Interviewer: What is the target?

Designer: It is an HPt domain-containing protein from Gammaproteobacteria, possibly just one domain of it. The site is mostly helical, with hydrophobic residues bordered by many acidic ones. The structures and binding effects discussed here are all computed, and none is measured.

Interviewer: The target sequence is: MNMARLNMSQIDELKDLMEEAFADLVETYISDCEEKITRLRAAIEASDAPLSAEISHSLKGSSANICAEDLSDLFKAIEDQARLDNLSQMPQPFSDVQDEYQRVKGALQNLL

The starting design, an 80-residue minibinder, is: QVSERFLRLFRLFEKAIERFRRRLRRIREEAEEDDDDEDDDDDDAESSERLFKLFLSAFDLLVTFFLSALRELLEEARFR

Co-folded model of the target and the binder:
């Protein structure tokens, strides 16, 4: 996809820093992110606002650190709504997260 | 399987730290070659700060992955 999925200046610097370990870092992020997205869906469906806020906070941070700014912003929106105990409208934002994550995953895999 | 996940993360921590130390040493060595008086060590400070920020991004990722692995392990132990 295009550069809007990743901050290419930052991710190129991260790739240069990590050298051959960059692939392991990306693969570990993908595995961690998919596991947490599954847990987030379950927490939202169970109306567990504290757990939803906790998981989305973690996903926000790791997505920012892998240079996926738009994805991080989507998790921030979920975290903010969960902290307001407002889970009734979560199916739409969660669908946006899934779509953006797939684009981020593809962009990361293209850098390997 | 759990031990392999932690070993992979430990190896990633070691790599990140080693790369950071190597780059920081390179910056210091270049600064020492031109160590006159003034003008300006803003470029060296800015380069070191940018490098540190980049390292923190990698480090925070690895801490996040470590905590995820630990949570999984503890949840499995609780159900045993």
């Amino acid at each position: 996809m295009n550069m809007a999925r990743l901050n290419m200046s930052q991710i190129d610097e991260l790739k240069d820093l990590m050298e051959e370990a960059f692939a392991d870092l990306v693969e570990t992020y993908i595995s961690d992110c998919e596991e947490k997205i599954t847990r987030l869906r379950a927490a939202i469906e169970a109306s567990d606002a504290p757990l939803s806020a906790e998981i989305s906070h973690s996903l926000k941070g790791s997505s920012a650190n892998i240079c996926a700014e738009d994805l991080s912003d989507l998790f921030k929106a979920i975290e903010d709504q969960a902290r307001l105990d407002n889970l009734s409208q979560m199916p739409q934002p969660f669908s946006d997260v899934q779509d953006e994550y797939q684009r981020v995953k593809g962009a990361l895999q293209n850098l390997l | 399987q759990v031990s392999e996940r932690f070993l992979r993360l430990f190896r990633l921590f070691e790599k990140a730290i080693e790369r950071f130390r190597r780059r920081l040493r390179r910056i210091r060595e270049e600064a020492e070659e031109d160590d006159d008086d003034e003008d300006d060590d803003d470029d060296d400070a800015e380069s070191s700060e940018r490098l540190f920020k980049l390292f923190l991004s990698a480090f925070d990722l690895l801490v996040t992955f470590f905590l995820s692995a630990l949570r999984e392990l503890l949840e499995e132990a609780r159900f045993r």

How do they meet?

Designer: The binder's first helix runs past the target's Leu17, Met18 and Ala21, offering positive charges to the loop residues Glu19 and Glu20. Its second helix lies along the target's Leu14, Leu25, Thr28 and Tyr29. This design is our first parent sequence, the one a variant must beat to be carried forward.

Interviewer: Is the R19E variant an improvement over the parent sequence?

Designer: No, it's a predicted step backward. The binder's Arg19 packs against the target's Leu17 and Glu19 and forms salt bridges with Glu19 and Glu20. Glutamate keeps only the Leu17 contact, although the binder's Arg23 now reaches that leucine too. A negative charge beside an acidic loop is probably repelled.

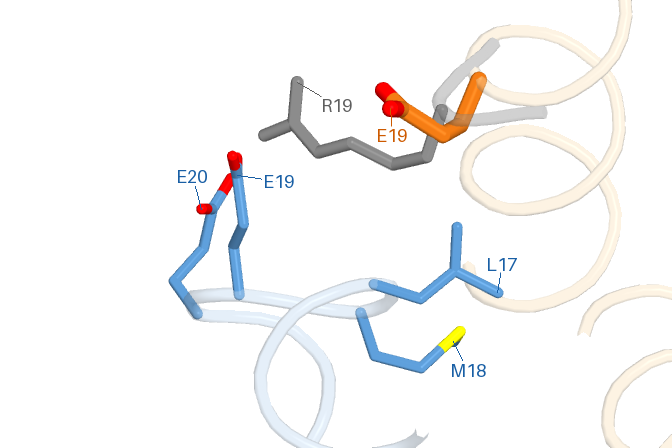
R19E is shown with the old side chain in gray, the new one in orange, and the target's Leu17, Met18, Glu19 and Glu20 in blue. Dashes in these pictures mark polar contacts in a single prediction; a bond that most other predictions lack is treated as absent in the text.

Interviewer: Is binding preserved, improved or reduced following R19N, L54R and L61F together?

Designer: Greatly reduced, by prediction. In the parent sequence, Arg19 pairs with the acidic loop, Leu54 rests on the target's Glu13, Leu14 and Leu17, and Leu61 sits against its Leu25, Ser62, Asn65 and Ile66. The variant has no reliable placement, so its contacts are unknown and no single mutation can be blamed.

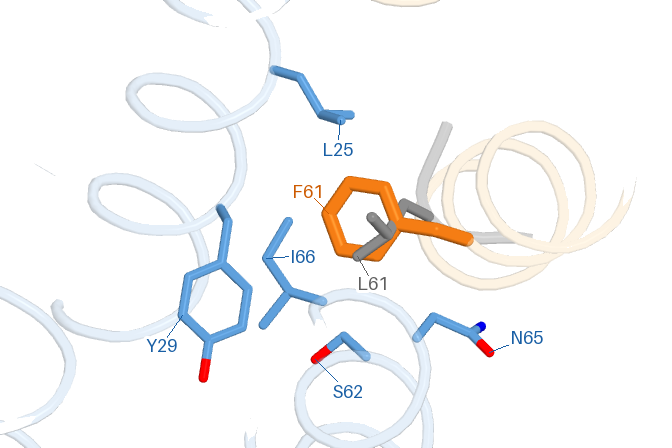
L61F is shown with the target's Leu25, Tyr29, Ser62, Asn65 and Ile66.

Interviewer: Is the variant with L12H, R22L and F65L a weaker or stronger partner?

Designer: Much weaker, the predictions suggest. His12 keeps leucine's contact with the target's Ala21 but loses Asp24, and Leu22 cannot make arginine's salt bridge to Glu19. Leu65 still meets the target's Thr28, Tyr29 and Asp32. Elsewhere, the binder's Lys15, Ala16 and Arg19 lose packing while Phe6, Leu9 and Phe13 gain it. The first helix may have shifted, but the mutations' effects cannot be separated.

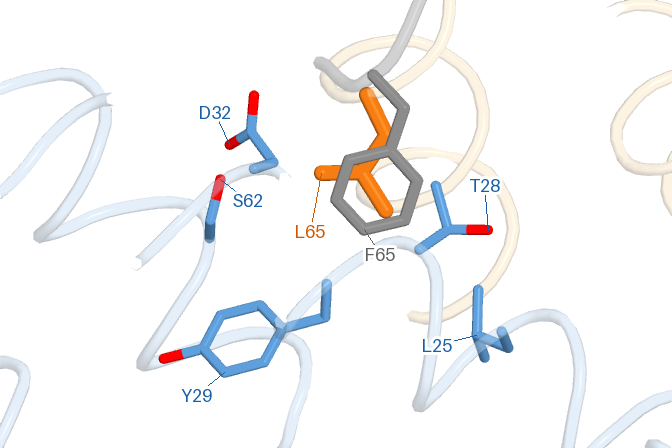
F65L is shown with the target's Leu25, Thr28, Tyr29, Asp32 and Ser62.

Interviewer: Does the L61K variant outperform the parent sequence?

Designer: No, it is predicted to underperform badly, and no dependable binding arrangement emerges. The binder's Leu61 normally covers a partly hydrophobic patch that includes the target's Leu25 and Ile66. Lysine would likely have to shed water there without a nearby opposite charge to compensate.

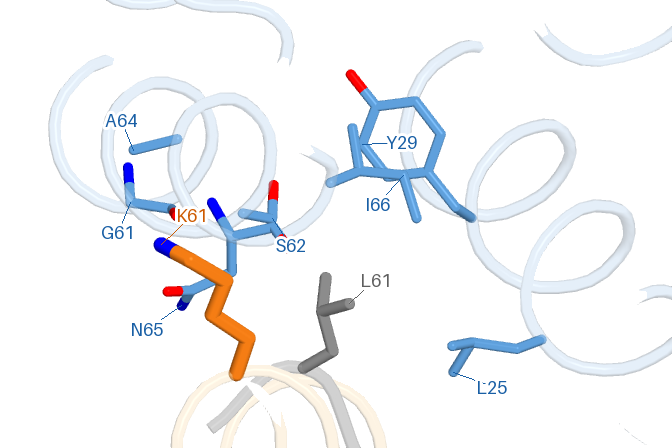
L61K is overlaid on the parent's pose, with the target's Leu25, Tyr29, Ser62, Asn65 and Ile66 among the residues drawn.

Interviewer: Do K15E, L51I and L61G together improve on the parent sequence?

Designer: No, they are a large step backward in the predictions, and the binder's position becomes uncertain. Its Lys15 ordinarily pairs with the target's Glu20 and touches Ala21, while Leu51 only grazes Leu17. Reversing that charge could cause repulsion, and glycine at 61 both removes the side chain against the target's Leu25 and tends to destabilize helices. Either could contribute.

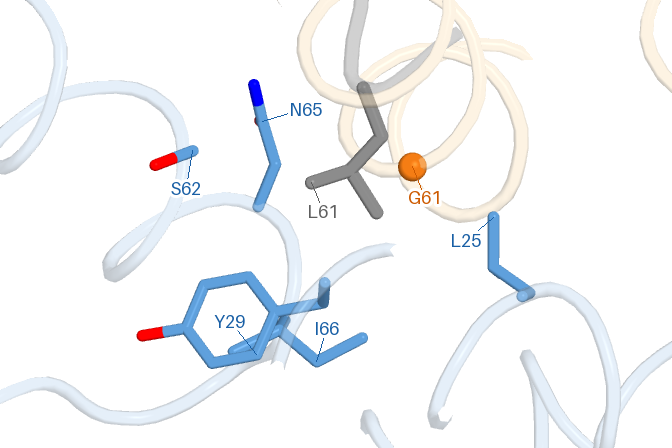
L61G is overlaid on the parent's pose beside the target's Leu25, Tyr29, Ser62, Asn65 and Ile66.

Interviewer: Following R71T, is binding preserved, improved or reduced?

Designer: Predicted binding is reduced. The binder's Arg71 forms a salt bridge with the target's Glu54, despite lying near the like-charged Arg39. Threonine makes no lasting contact, and the distant bridge from binder Arg22 to target Glu19 also disappears. The lost attraction seems to outweigh any relief from repulsion.

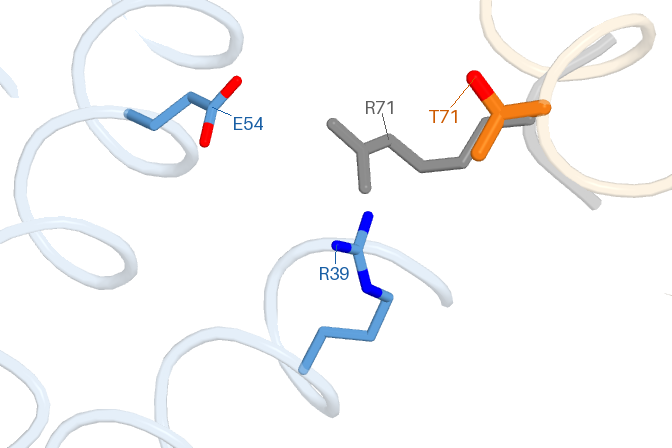
R71T is shown with the target's Arg39 and Glu54.

Interviewer: Is the S68H variant a weaker or stronger partner?

Designer: Far weaker, it appears from the modelling. The binder's Ser68 hydrogen-bonds to the target's Asp32 and Lys36, whereas histidine bonds to Glu35 instead. A small hydroxyl probably fits between those charged side chains more easily than a ring does.

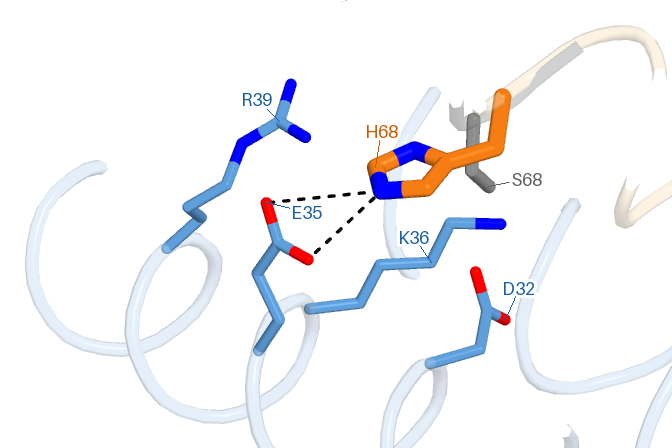
S68H is shown with the target's Asp32, Glu35, Lys36 and Arg39.

Interviewer: Does a variant combining L9K, L61I and L62W outperform the parent sequence?

Designer: No, its computed binding falls far short. Leu9 only brushes the target's Thr28, while Lys9 gains a salt bridge to Asp24. Ile61 trades the target's Ser62 for Thr28 and Tyr29, and Trp62 stays on Leu25. The binder's Arg19 and Arg23 gain contacts, but Lys15, Arg22 and Phe65 lose some. The new shapes may disturb how the helices sit, though the contacts don't readily explain so large a drop.

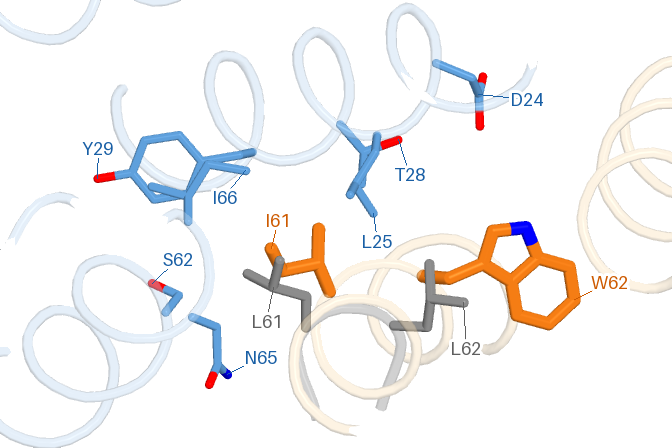
L61I and L62W are shown with target residues including Asp24, Leu25, Thr28, Tyr29 and Ile66.

Interviewer: Is the F65I variant an improvement?

Designer: Yes, a predicted improvement, and it becomes the parent sequence. Phenylalanine lies against the target's Thr28, Tyr29 and Asp32, and isoleucine keeps Thr28 and Asp32. The binder's Leu61 takes up Tyr29 while leaving Asn65 and Ile66. Binder Leu12 reaches target Leu25, and Glu72 pairs with target Arg39, although Ser68 loses its bond to Asp32. The smaller side chain may let its neighbours settle better. Leucine at 65 came with other mutations, so we can't tell whether it would do the same.

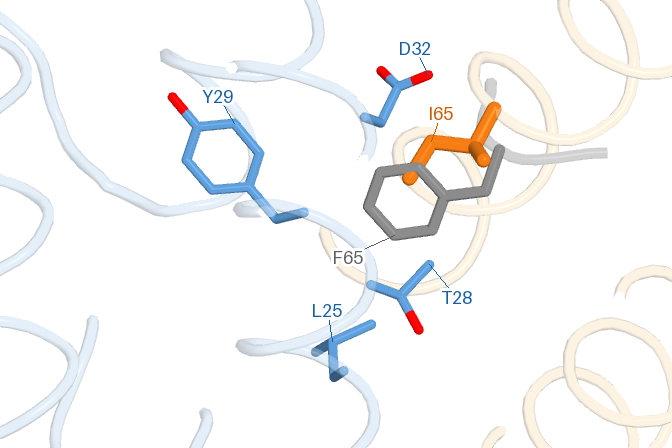
F65I is shown with the target's Leu25, Thr28, Tyr29 and Asp32.

Interviewer: Is binding preserved, improved or reduced by I65H?

Designer: Sharply reduced, according to the prediction, which finds no convincing way to seat the binder. Ile65 presents a nonpolar surface to the target's Thr28 and Asp32. Histidine is more polar than either isoleucine or phenylalanine, and probably tolerates burial there poorly.

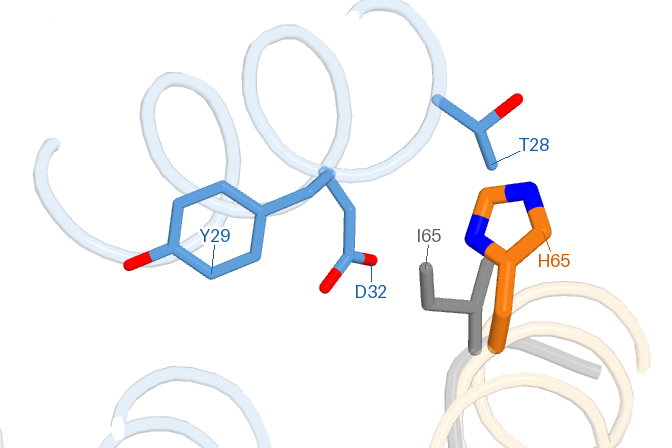
I65H is overlaid on the parent's pose beside the target's Thr28, Tyr29 and Asp32.

Interviewer: Does R5G make a weaker or stronger partner?

Designer: A much weaker one is expected. The binder's Arg5 forms a salt bridge with the target's Glu35, and glycine has no stable contact. Binder Leu12 also leaves target Leu25, and Lys15 loses its bridge to Glu20. Losing an anchor while adding backbone flexibility may loosen the whole first helix.

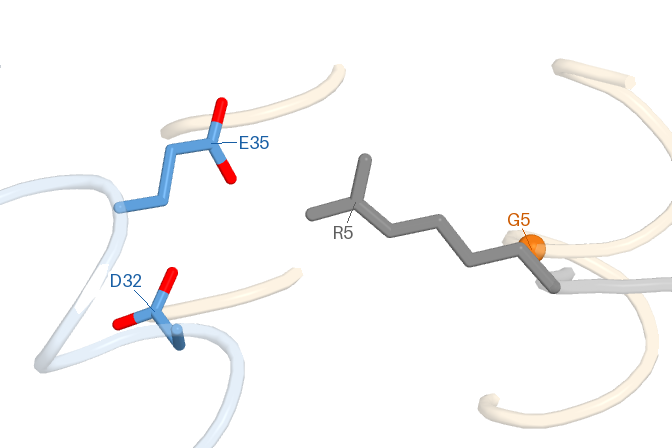
R5G is shown with the target's Asp32 and Glu35.

Interviewer: Does the variant with L9T, F55V and T64S outperform the parent sequence?

Designer: No, it underperforms by a wide predicted margin. Before and after, position 9 only skims the target's Thr28, and position 64 its Lys36, Ser58 and Ser62. Val55 packs on target Leu17, which phenylalanine merely grazes. The binder's Lys15 switches from Glu20 to Asp24, and Asp60 gains a hydrogen bond to target Asn65. These contacts don't account for the loss, though the smaller side chains might weaken the binder's own packing.

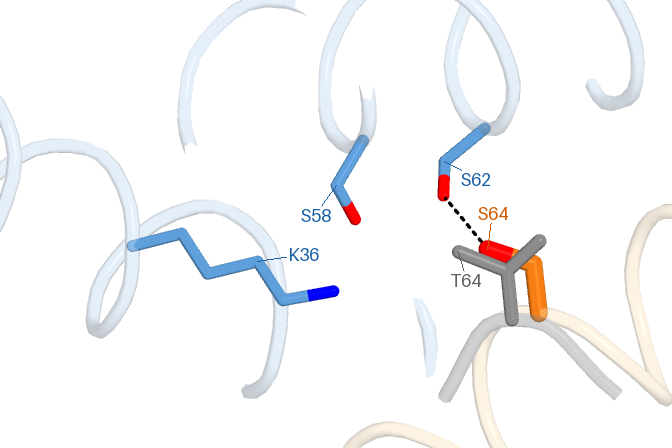
T64S is shown with the target's Lys36, Ser58 and Ser62.

Interviewer: Is the R22K variant an improvement?

Designer: No, it's predicted to be on par, so the parent sequence stays. The binder's Arg22 bridges to the target's Glu19, while lysine keeps the charge without a persistent contact. That particular bridge seems dispensable, at least when the position stays positive.

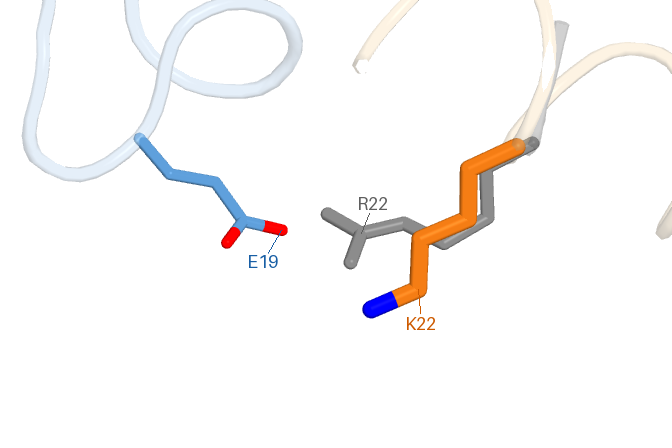
R22K is shown with the target's Glu19.

Interviewer: What about R8K: is binding preserved, improved or reduced?

Designer: Preserved in the prediction, and again the parent sequence stays. Its Arg8 pairs with the target's Glu27, whereas lysine only hovers near Asp24, Glu27 and Thr28. A positive charge near those acids may be enough without a fixed pairing.

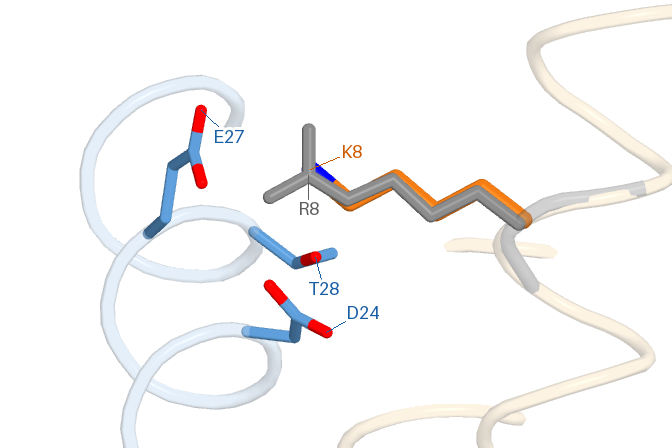
R8K is shown with the target's Asp24, Glu27 and Thr28.

Interviewer: Is the L62S variant a weaker or stronger partner?

Designer: Far weaker, as modelled, with no trustworthy docked structure. The binder's Leu62 presses against the target's Leu25. Serine is short and polar, so it presumably leaves that hydrophobic surface poorly covered.

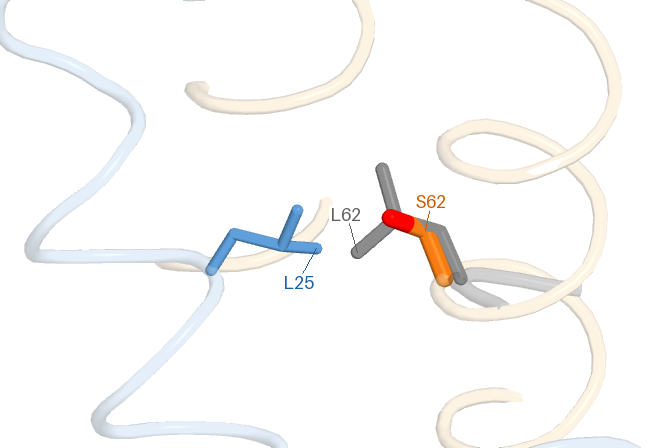
L62S is shown with the target's Leu25.

Interviewer: Does the variant with R19S, F20Y and R23K outperform the parent sequence?

Designer: Yes, it is predicted to outperform, and all three mutations are carried forward. Ser19 gives up arginine's salt bridges to the target's Glu19 and Glu20, but stays against Leu17 and hydrogen-bonds to its backbone. Lys23 replaces arginine's bond to the target's Asp16 backbone with packing on Leu17 and a bridge to Glu19. Tyr20, like phenylalanine, scarcely meets Leu17.

The binder's Lys15 also gains packing on target Met18 and Glu19 and a bridge to the latter, while Leu61 leaves Tyr29. No mutation earns the credit alone. Still, position 19 apparently needn't be positive when nearby lysines engage the loop, and neutral serine avoids the repulsion suspected for glutamate.

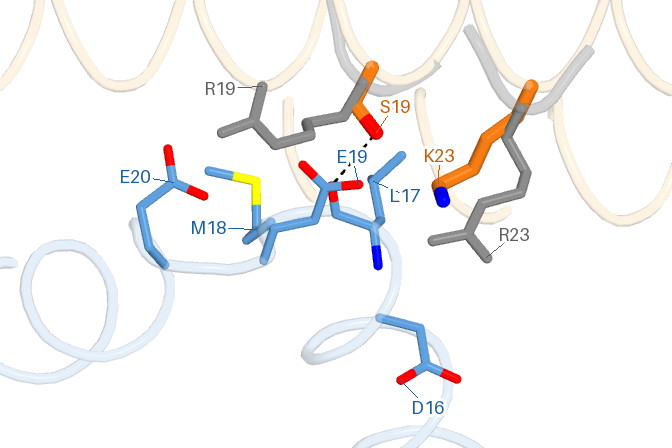
R19S and R23K are shown with the target's Asp16, Leu17, Met18, Glu19 and Glu20.

Interviewer: Is the L54A variant an improvement over that parent sequence?

Designer: Yes, predicted binding improves, and the mutation is kept. Alanine retains leucine's contacts with the target's Glu13 and Leu17 but gives up Leu14. The binder's Leu61 regains target Tyr29, Ser57 exchanges hydrogen bonds to target Asn65 for packing, and Lys23 leaves Leu17. A small, helix-favoring residue may let the second helix seat more comfortably, though the contacts alone don't establish that.

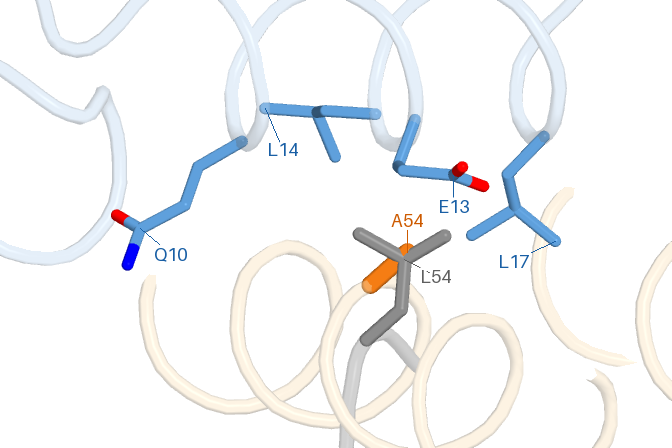
L54A is shown with the target's Gln10, Glu13, Leu14 and Leu17.

Interviewer: Which design is best overall?

Designer: The one carrying R19S, F20Y, R23K, L54A and F65I. It is predicted to bind far better than the starting design, with a confidently modelled interface. Its sequence is: QVSERFLRLFRLFEKAIESYRRKLRRIREEAEEDDDDEDDDDDDAESSERLFKAFLSAFDLLVTIFLSALRELLEEARFR

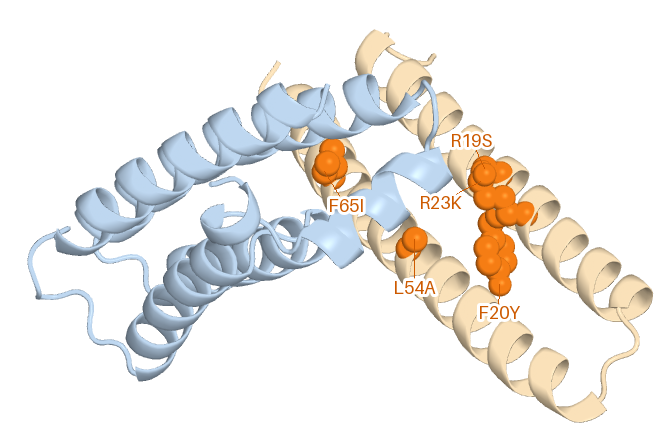
The final complex is shown with the target in pale blue, the binder in pale orange, and the side chains that differ from the start as orange spheres.

Interviewer: So what does this target want from a binder?

Designer: The predictions favor a hydrophobic center with well-fitted side chains. Binder Leu61 and Leu62, joined by Leu12, cover the target's Leu25. Isoleucine at 65 suits Thr28 and Asp32, and alanine at 54 suits Glu13 and Leu17, each doing better than the larger residue it replaces.

Around that center, they favor positive charges facing the target's acids: Arg5 toward Glu35, and Lys15 and Lys23 toward the acidic loop, with Ser19 alongside as part of a combination. Arginine or lysine serves at binder positions 8 and 22. Arginine is preferred to threonine at 71, and a small serine suits position 68, beside the target's Lys36.

They argue against lysine at binder position 61, serine at 62, histidine at 65 or 68, glycine at 5, and a negative charge at 19 facing the acidic loop.